The starting design is a 121-residue nanobody against a TRM5/TYW2-like methyltransferase domain-containing protein from Thermoanaerobacteraceae. It sets CDR1 and CDR2 against the target's helices and lays CDR3 over neighboring loops and strands.

Target sequence: MWKYVVPGIPDEYFEKDNFPMTKEEIRVLSISKLKLKEDSILWDIGAGTGSISVEAALLSNKGTVYAIEKEREGIELINKNVSKFAVTNLVTVLGEAPEVLFPLPQPDRVFIGGSGKRIQDILEVVDEKLRKKGILVANAITLETMWALTDFLKKRPYKVEVLSVSIAVSKSAGDKTMMIARNPIYIITGQKEG

Starting nanobody: QWQLVESGGGLVQAGGSLRLSCTASGRTISGVAMGWYRQTAGNEREWVAFITSKGKPYYADSVKGRFTISRDNAKNTVYLQMNSLKPEDTAVYYCARDNNKRRSLREAFYWGQGTPVTVSS

Here is the predicted structure of the unmutated complex.
């Protein structure tokens, strides 16, 4: 289905109904920060429609992506997208993090999309399970979430980076073109030191 | 070579209690998260409880409030205190630590041999 060797599947190619989804540009940047290896084990925590998971699975074709989603509706969307893109190395995990994470294989890559009330508990389990030299990437739309992520990681042996991303996209309006700004997003990267 | 050995299982009436032990030999459990799983005949193993290397416990909803996981790193042992037991708790209980080379759900943790628990009504 996706014929290119790079990430950046257009948002409209995913089945999403009314579920939130990481937009293409942020998805591409997030995947780039993950530094996926051909054989990476990725946890996509709060996978939603599975857009990050699908793109990661296509890039890590000898690895495995675990798409963790607590809503059954989200799991159904992930399965539709898995079929649409002929993904074979993605495993859906229905349930709430962090508890559903415990039986999963140790990841070398973790993505956390969005925020939740369980972020501290999730980060503690991720820190326990993430392999040495592994990489965590998280998106934050609020300062409180960004602070929670950076505070957690800076108190531990991680190399931490925060990327501030502002995107505006052109939209046709008759014979004119307007630039439509999106809300800023922070991408937090933590590489676990050895 | 290292092993996990579970003990403390047995037959108990509903409402009763058991304390399971899992002792590791050959390698320390210090710095390693540990878990308890259980399996009924014909089913996949299900997660029961998890304890981080720093001692923070987590539980499956079906056992929360009734089971307590703990660790004693000096004795290289993990415990599962099971209170208010129900017939649906009947299973073989396994202690596990992650195999750092495990790459799929089908690959084994480092497992013990298991200790059977039967809860009669």
């Amino acid at each position: 289905m996706w014929k290119y060797v790079v990430p950046g599947i257009p948002d409209e190619y995913f089945e999403k109904d009314n579920f939130p989804m990481t937009k293409e540009e942020i998805r591409v940047l997030s995947i780039s920060k993950l530094k996926l290896k051909e054989d990476s084990i990725l946890w996509d925590i709060g996978a939603g429609t599975g857009s990050i998971s699908v793109e990661a699975a296509l890039l890590s074709n000898k690895g495995t992506v675990y798409a963790i989603e607590k809503e059954r509706e989200g799991i159904e969307l992930i399965n539709k997208n898995v079929s649409k893109f002929a993904v074979t190395n993605l495993v859906t995990v229905l349930g709430e993090a962090p508890e559903v994470l415990f039986p999963l294989p140790q990841p070398d890559r973790v993505f956390i999309g969005g925020s939740g009330k369980r972020i501290q508990d999730i980060l503690e389990v991720v820190d326990e399970k993430l392999r040495k030299k592994g990489i965590l990437v998280a998106n934050a739309i609020t300062l409180e979430t960004m602070w929670a992520l950076t505070d957690f990681l800076k108190k531990r042996p991680y190399k931490v980076e925060v990327l501030s991303v502002s995107i505006a996209v052109s939209k046709s309006a008759g014979d004119k073109t307007m630039m439509i700004a999106r809300n800023p997003i922070y991408i937090i990267t933590g590489q676990k030191e050895g | 070579q290292w092993q996990l050995v579970e003990s403390g299982g047995g037959l108990v009436q509903a409402g009763g209690s058991l304390r399971l032990s899992c002792t590791a030999s050959g390698r320390t459990i210090s710095g390693v998260a540990m878990g308890w799983y259980r399996q009924t005949a014909g089913n996949e193993r299900e997660w029961v409880a998890f304890i981080t290397s720093k001692g923070k416990p987590y539980y499956a909803d079906s056992v929360k409030g009734r089971f307590t996981i703990s660790r004693d790193n000096a004795k290289n042992t993990v415990y599962l205190q099971m209170n208010s037991l129900k017939p649906e708790d009947t299973a073989v209980y396994y202690c596990a630590r992650d195999n750092n080379k495990r790459r799929s759900l089908r690959e084994a943790f480092y497992w013990g041999q298991g200790t059977p628990v039967t809860v009669s009504s």

All structures and binding outcomes here are computed predictions, not measurements. Numbering is sequential along each chain, with no antibody scheme.

The binder's W47, F50 and Y58 cover target P98, E99, F102 and V125, while its A33 and S53 hydrogen-bond to target E128. Binder K56 pairs with target D121 and E124, and binder D98 with target K129. Further along CDR3, R102 and R103 hydrogen-bond to the target backbone, and L105 and F109 add nonpolar contacts.

The first mutant is S104T, at a CDR3 serine that only grazes target Y66 and P105. It gives a predicted gain and becomes the running best. Threonine is just as peripheral, but binder A108 now meets target P103, F109 reaches target F102, and Y58 hydrogen-bonds to the backbone of target D121. The branched side chain may help indirectly by shaping the loop.

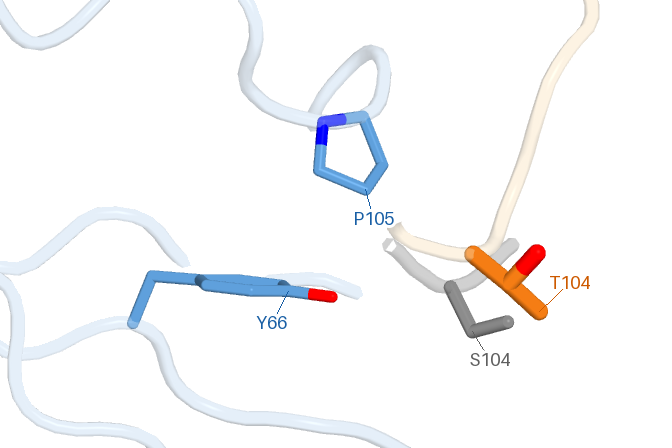
S104T is shown beside target Y66 and P105, with the old side chain gray, the new one orange and target residues blue. Dashes in these pictures mark polar contacts in a single prediction; only those that persist from model to model count as bonds in the text.

N100D/T104S restores that serine and changes a CDR3 asparagine that brushes target Q106. Predicted binding is about level, so the running best keeps T104. The backbone of D100 hydrogen-bonds to target R131, while the contacts that came with threonine disappear. The two effects may cancel.

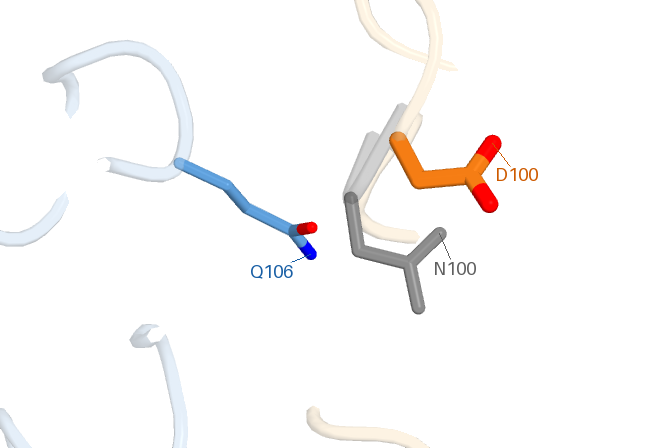
N100D is shown with target Q106.

A33Q enlarges a CDR1 alanine that rests against target E128 and bonds to it through the backbone. The mutant is inferior by the score. Glutamine contacts target F102 instead and gives up both links to E128, suggesting that a small residue is needed for this close approach.

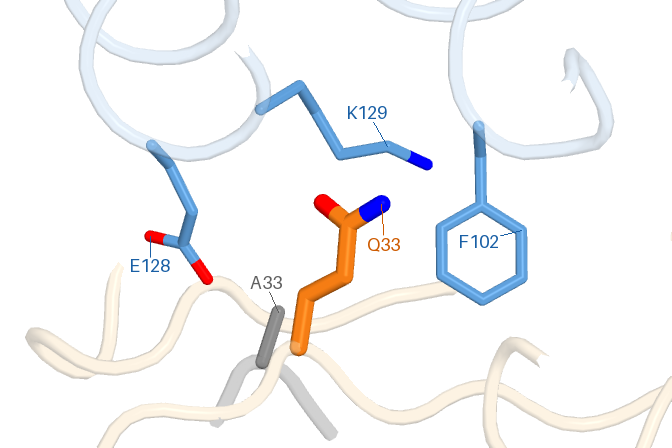
A33Q is shown with target F102, E128 and K129.

S53K/F109W changes a CDR2 serine hydrogen-bonded to target E128 and a CDR3 ring lying on target F102 and P103. The predicted loss is large. Lysine keeps the backbone bond to E128 but loses the side-chain one, and tryptophan touches the same residues as phenylalanine. Either the missing hydroxyl or the added bulk could be responsible.

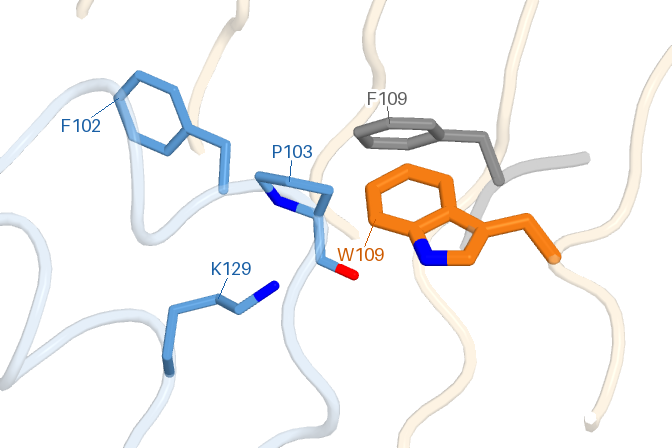
F109W is shown with target F102, P103 and K129.

F109Y, alone, adds a hydroxyl to that same ring on target F102 and P103. It is predicted to diminish binding. Tyrosine retains only the P103 contact, perhaps because a polar tip sits poorly on this nonpolar patch.

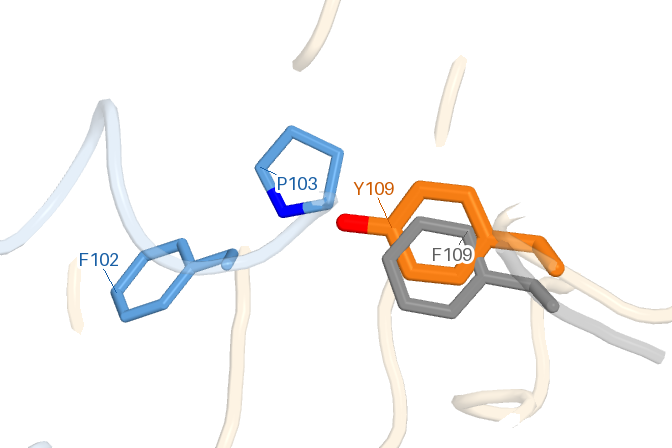
F109Y is shown with target F102 and P103.

R103I replaces a CDR3 arginine that bonds to the backbone of target D39, lies against target I41 and pairs with target D108. A large predicted loss follows. No reliable pose emerges, but isoleucine lacks the reach and charge for those polar interactions, which probably matters.

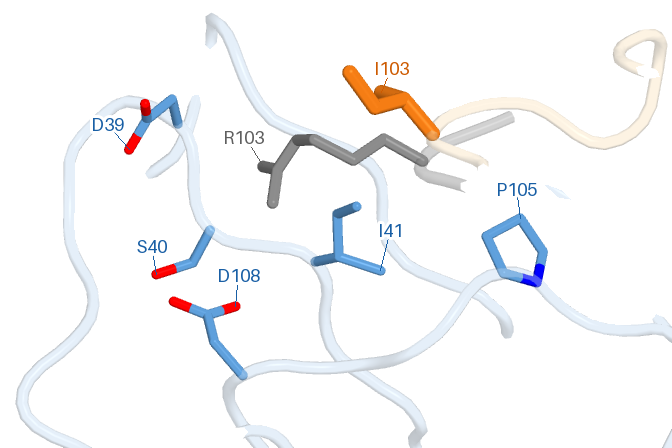
R103I is shown with target D39, S40, I41, P105 and D108.

K56H/D98I alters two salt-bridging residues, K56 in CDR2 opposite target D121 and D98 in CDR3 opposite target K129. The mutant is far inferior by the score and cannot be placed with confidence. Lost charge pairing is a plausible cause, though neither substitution can be singled out.

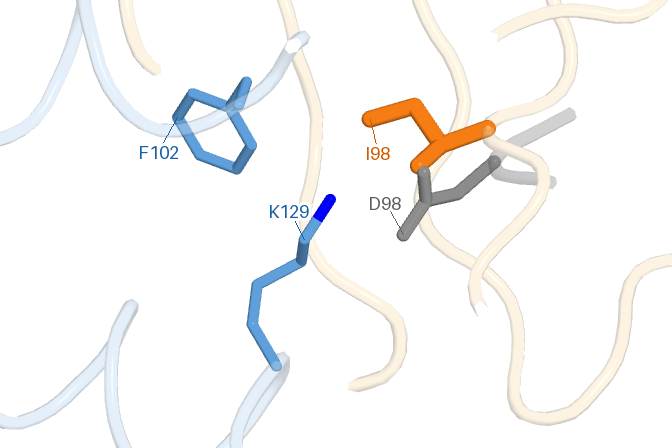
D98I is shown with target F102 and K129.

D98Y/R103H changes the aspartate paired with target K129 and the arginine spanning target D39, I41 and D108. It is predicted to diminish binding sharply. Tyrosine finds hydrogen bonds to the backbone of target L104 and Q106, while histidine merely skims target P105. The new bonds apparently cannot make up for the lost salt bridges and the arginine's other contacts.

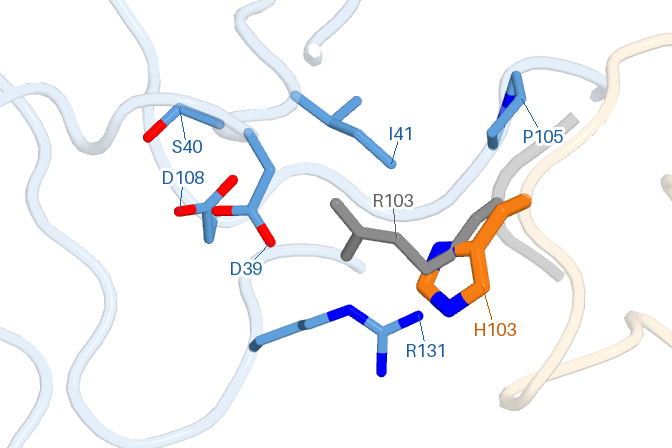
R103H is shown with target D39, I41, P105, D108 and R131.

F50V/Y58K replaces two CDR2 aromatics that both touch target F102, with Y58 also covering target P98, D121 and V125. The result is a large predicted loss, with no dependable pose. Removing both rings likely strips away much of the nonpolar surface that meets the helices.

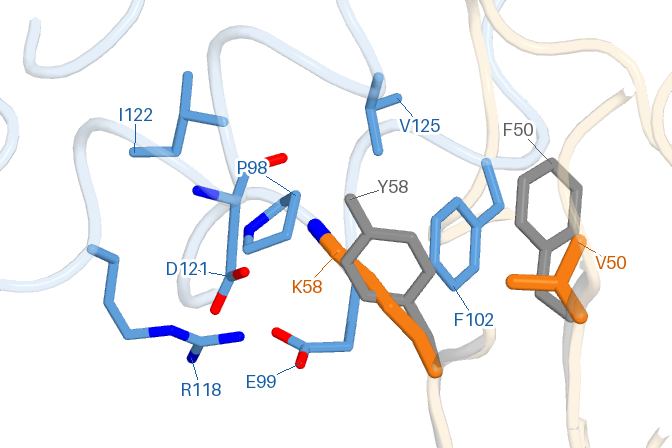
Y58K and F50V are laid onto the earlier design's pose, near target P98, E99, F102, D121 and V125.

K54R/N100P changes a CDR2 lysine paired with target D127 and the asparagine beside target Q106. Superior by the score, it becomes the running best. Arginine keeps the salt bridge despite lying near the like-charged target R156, and the proline backbone bonds to target R131. Binder D98 also settles against target Q106, and the R103 backbone bonds to target Y66. Proline may stiffen CDR3 favorably, but either substitution could supply the gain.

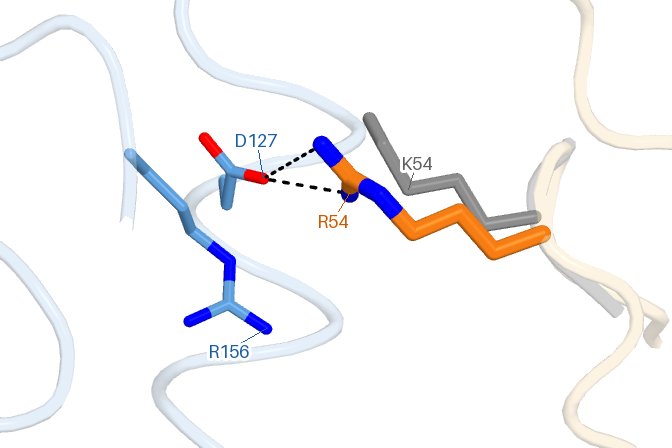
K54R is shown with target D127 and R156.

D98N/L105F neutralizes the aspartate at target Q106 and K129 and enlarges a CDR3 leucine resting on target Y66 and L104. The predicted loss is again large. With no trustworthy pose, the missing charge and crowding by the new ring both remain possible explanations.

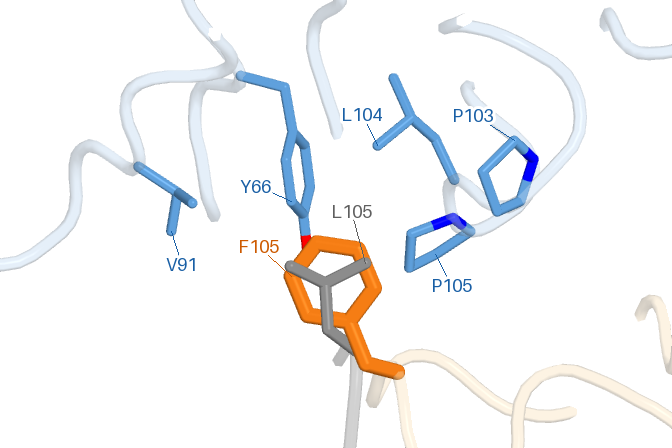
L105F is shown with target Y66, V91, P103, L104 and P105.

R102A/F109L shrinks two CDR3 residues: an arginine that bonds to the backbone of target P103 and leans on target P105, and the phenylalanine now touching only target P103. The pair is predicted to boost binding and is carried forward. The alanine backbone bonds to target R131, and leucine contacts both target F102 and P103. Binder A33 and Y37 also close on target F102 as W47 and Y58 leave it. Smaller side chains may let the interface reseat, although their separate contributions are unknown.

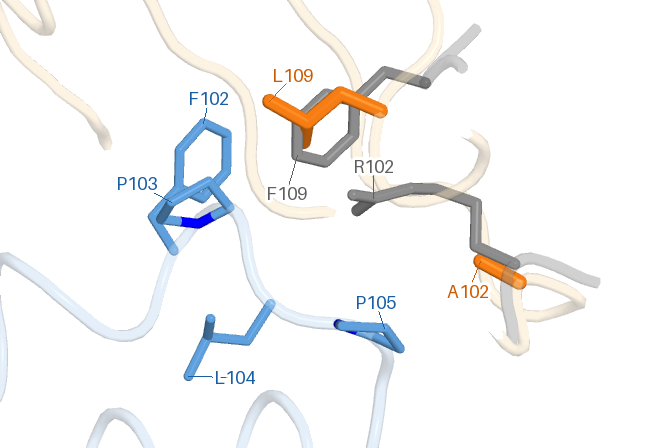
R102A and F109L are shown with target F102, P103, L104 and P105.

Y58H/R103F changes the tyrosine covering target P98, E99, D121 and V125, along with the arginine at target D39 and I41. By the score, it is far inferior to the running best. Histidine holds only D121, and phenylalanine lies on target I41 and R131 without the bond to D39. Binder K56 also loses its salt bridge, so both ends of the interface appear weakened.

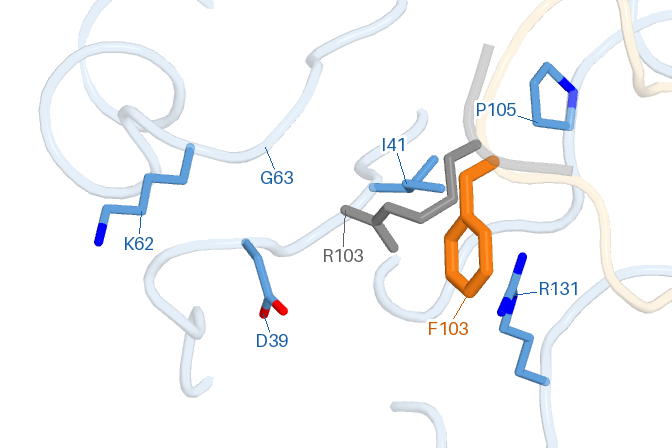
R103F is shown with target D39, I41, P105 and R131.

T52K/A102H replaces a CDR2 threonine at the edge of target E128 and the alanine whose backbone bonds to target R131. It brings a large predicted loss. Lysine gains a salt bridge and a hydrogen bond to target E124, but histidine loses the R131 bond and binder F50 leaves target E99. The extra bulk may disturb the fit more than the new pairing helps.

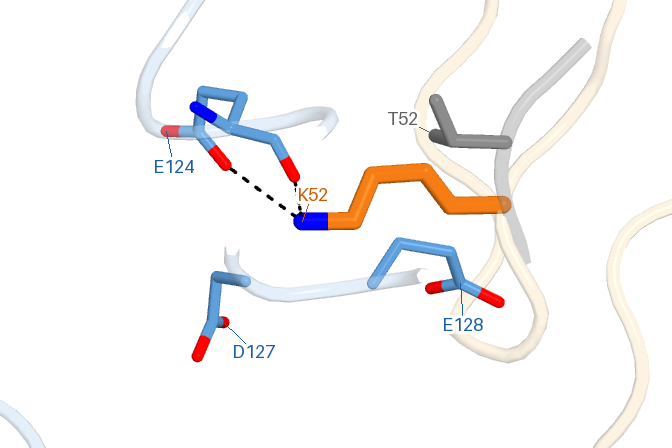
T52K is shown with target E124, D127 and E128.

Y58F removes the hydroxyl from the ring on target P98, E99, D121 and V125. Predicted binding is essentially unchanged, and the running best keeps tyrosine. Phenylalanine covers much the same patch, trading target E99 for F102, which suggests that the ring matters more than its hydroxyl.

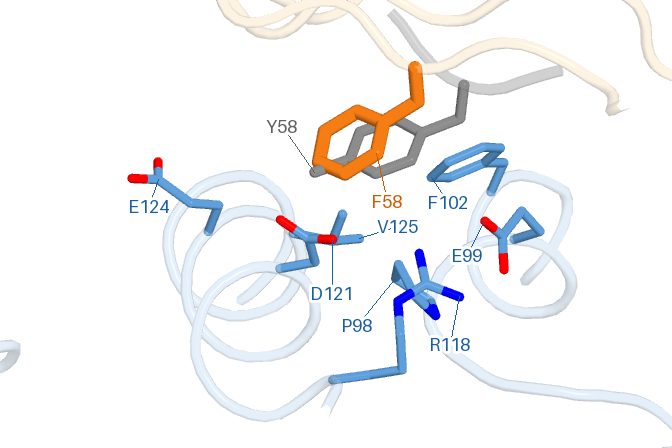
Y58F is shown with target P98, E99, F102, D121 and V125.

V32M lengthens a CDR1 valine that scarcely reaches target E128. It is comparable by the score and is not retained. Methionine makes equally little contact, as might be expected at the rim of the interface.

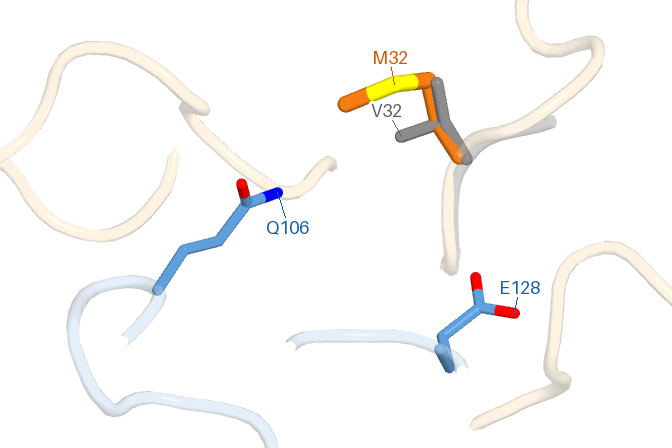
V32M is shown with target Q106 and E128.

The best design overall is K54R/N100P/R102A/S104T/F109L, which shows a large predicted gain over the start and has a confidently modelled interface.

Final nanobody: QWQLVESGGGLVQAGGSLRLSCTASGRTISGVAMGWYRQTAGNEREWVAFITSRGKPYYADSVKGRFTISRDNAKNTVYLQMNSLKPEDTAVYYCARDNPKARTLREALYWGQGTPVTVSS

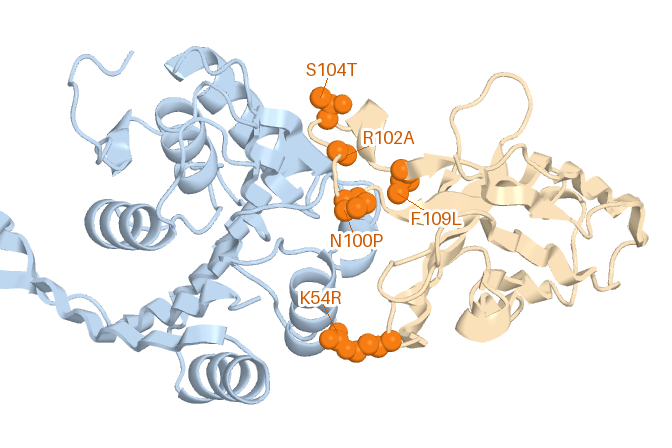
The final complex is shown with the target pale blue, the binder pale orange and the side chains that differ from the start as orange spheres.

Against this target, the predictions favor a nonpolar core bordered by specific polar contacts. The core covers target P98, F102, P103 and V125, using aromatic rings at binder positions 37, 50 and 58, a small residue at 33 and leucine at 109. Tyrosine and phenylalanine serve about equally at 58, and binder L105 extends the packing to target Y66 and L104. Around the core, the favored binder residues are S53 for target E128, positive side chains at 54 and 56 for target D127 and D121, D98 for target K129, and R103 for the backbone of target D39. Of these, only R103 is supported by a single substitution, while the rest were changed in pairs.

Within CDR3, the predictions favor the compact combination of P100, A102 and T104, which may work through loop shape. They disfavor glutamine at 33, tyrosine at 109 and the replacement of R103. They also disfavor combinations that remove the charge at 98, strip the CDR2 rings or add bulk at 52, 53, 102, 105 or 109, even when a new contact appears.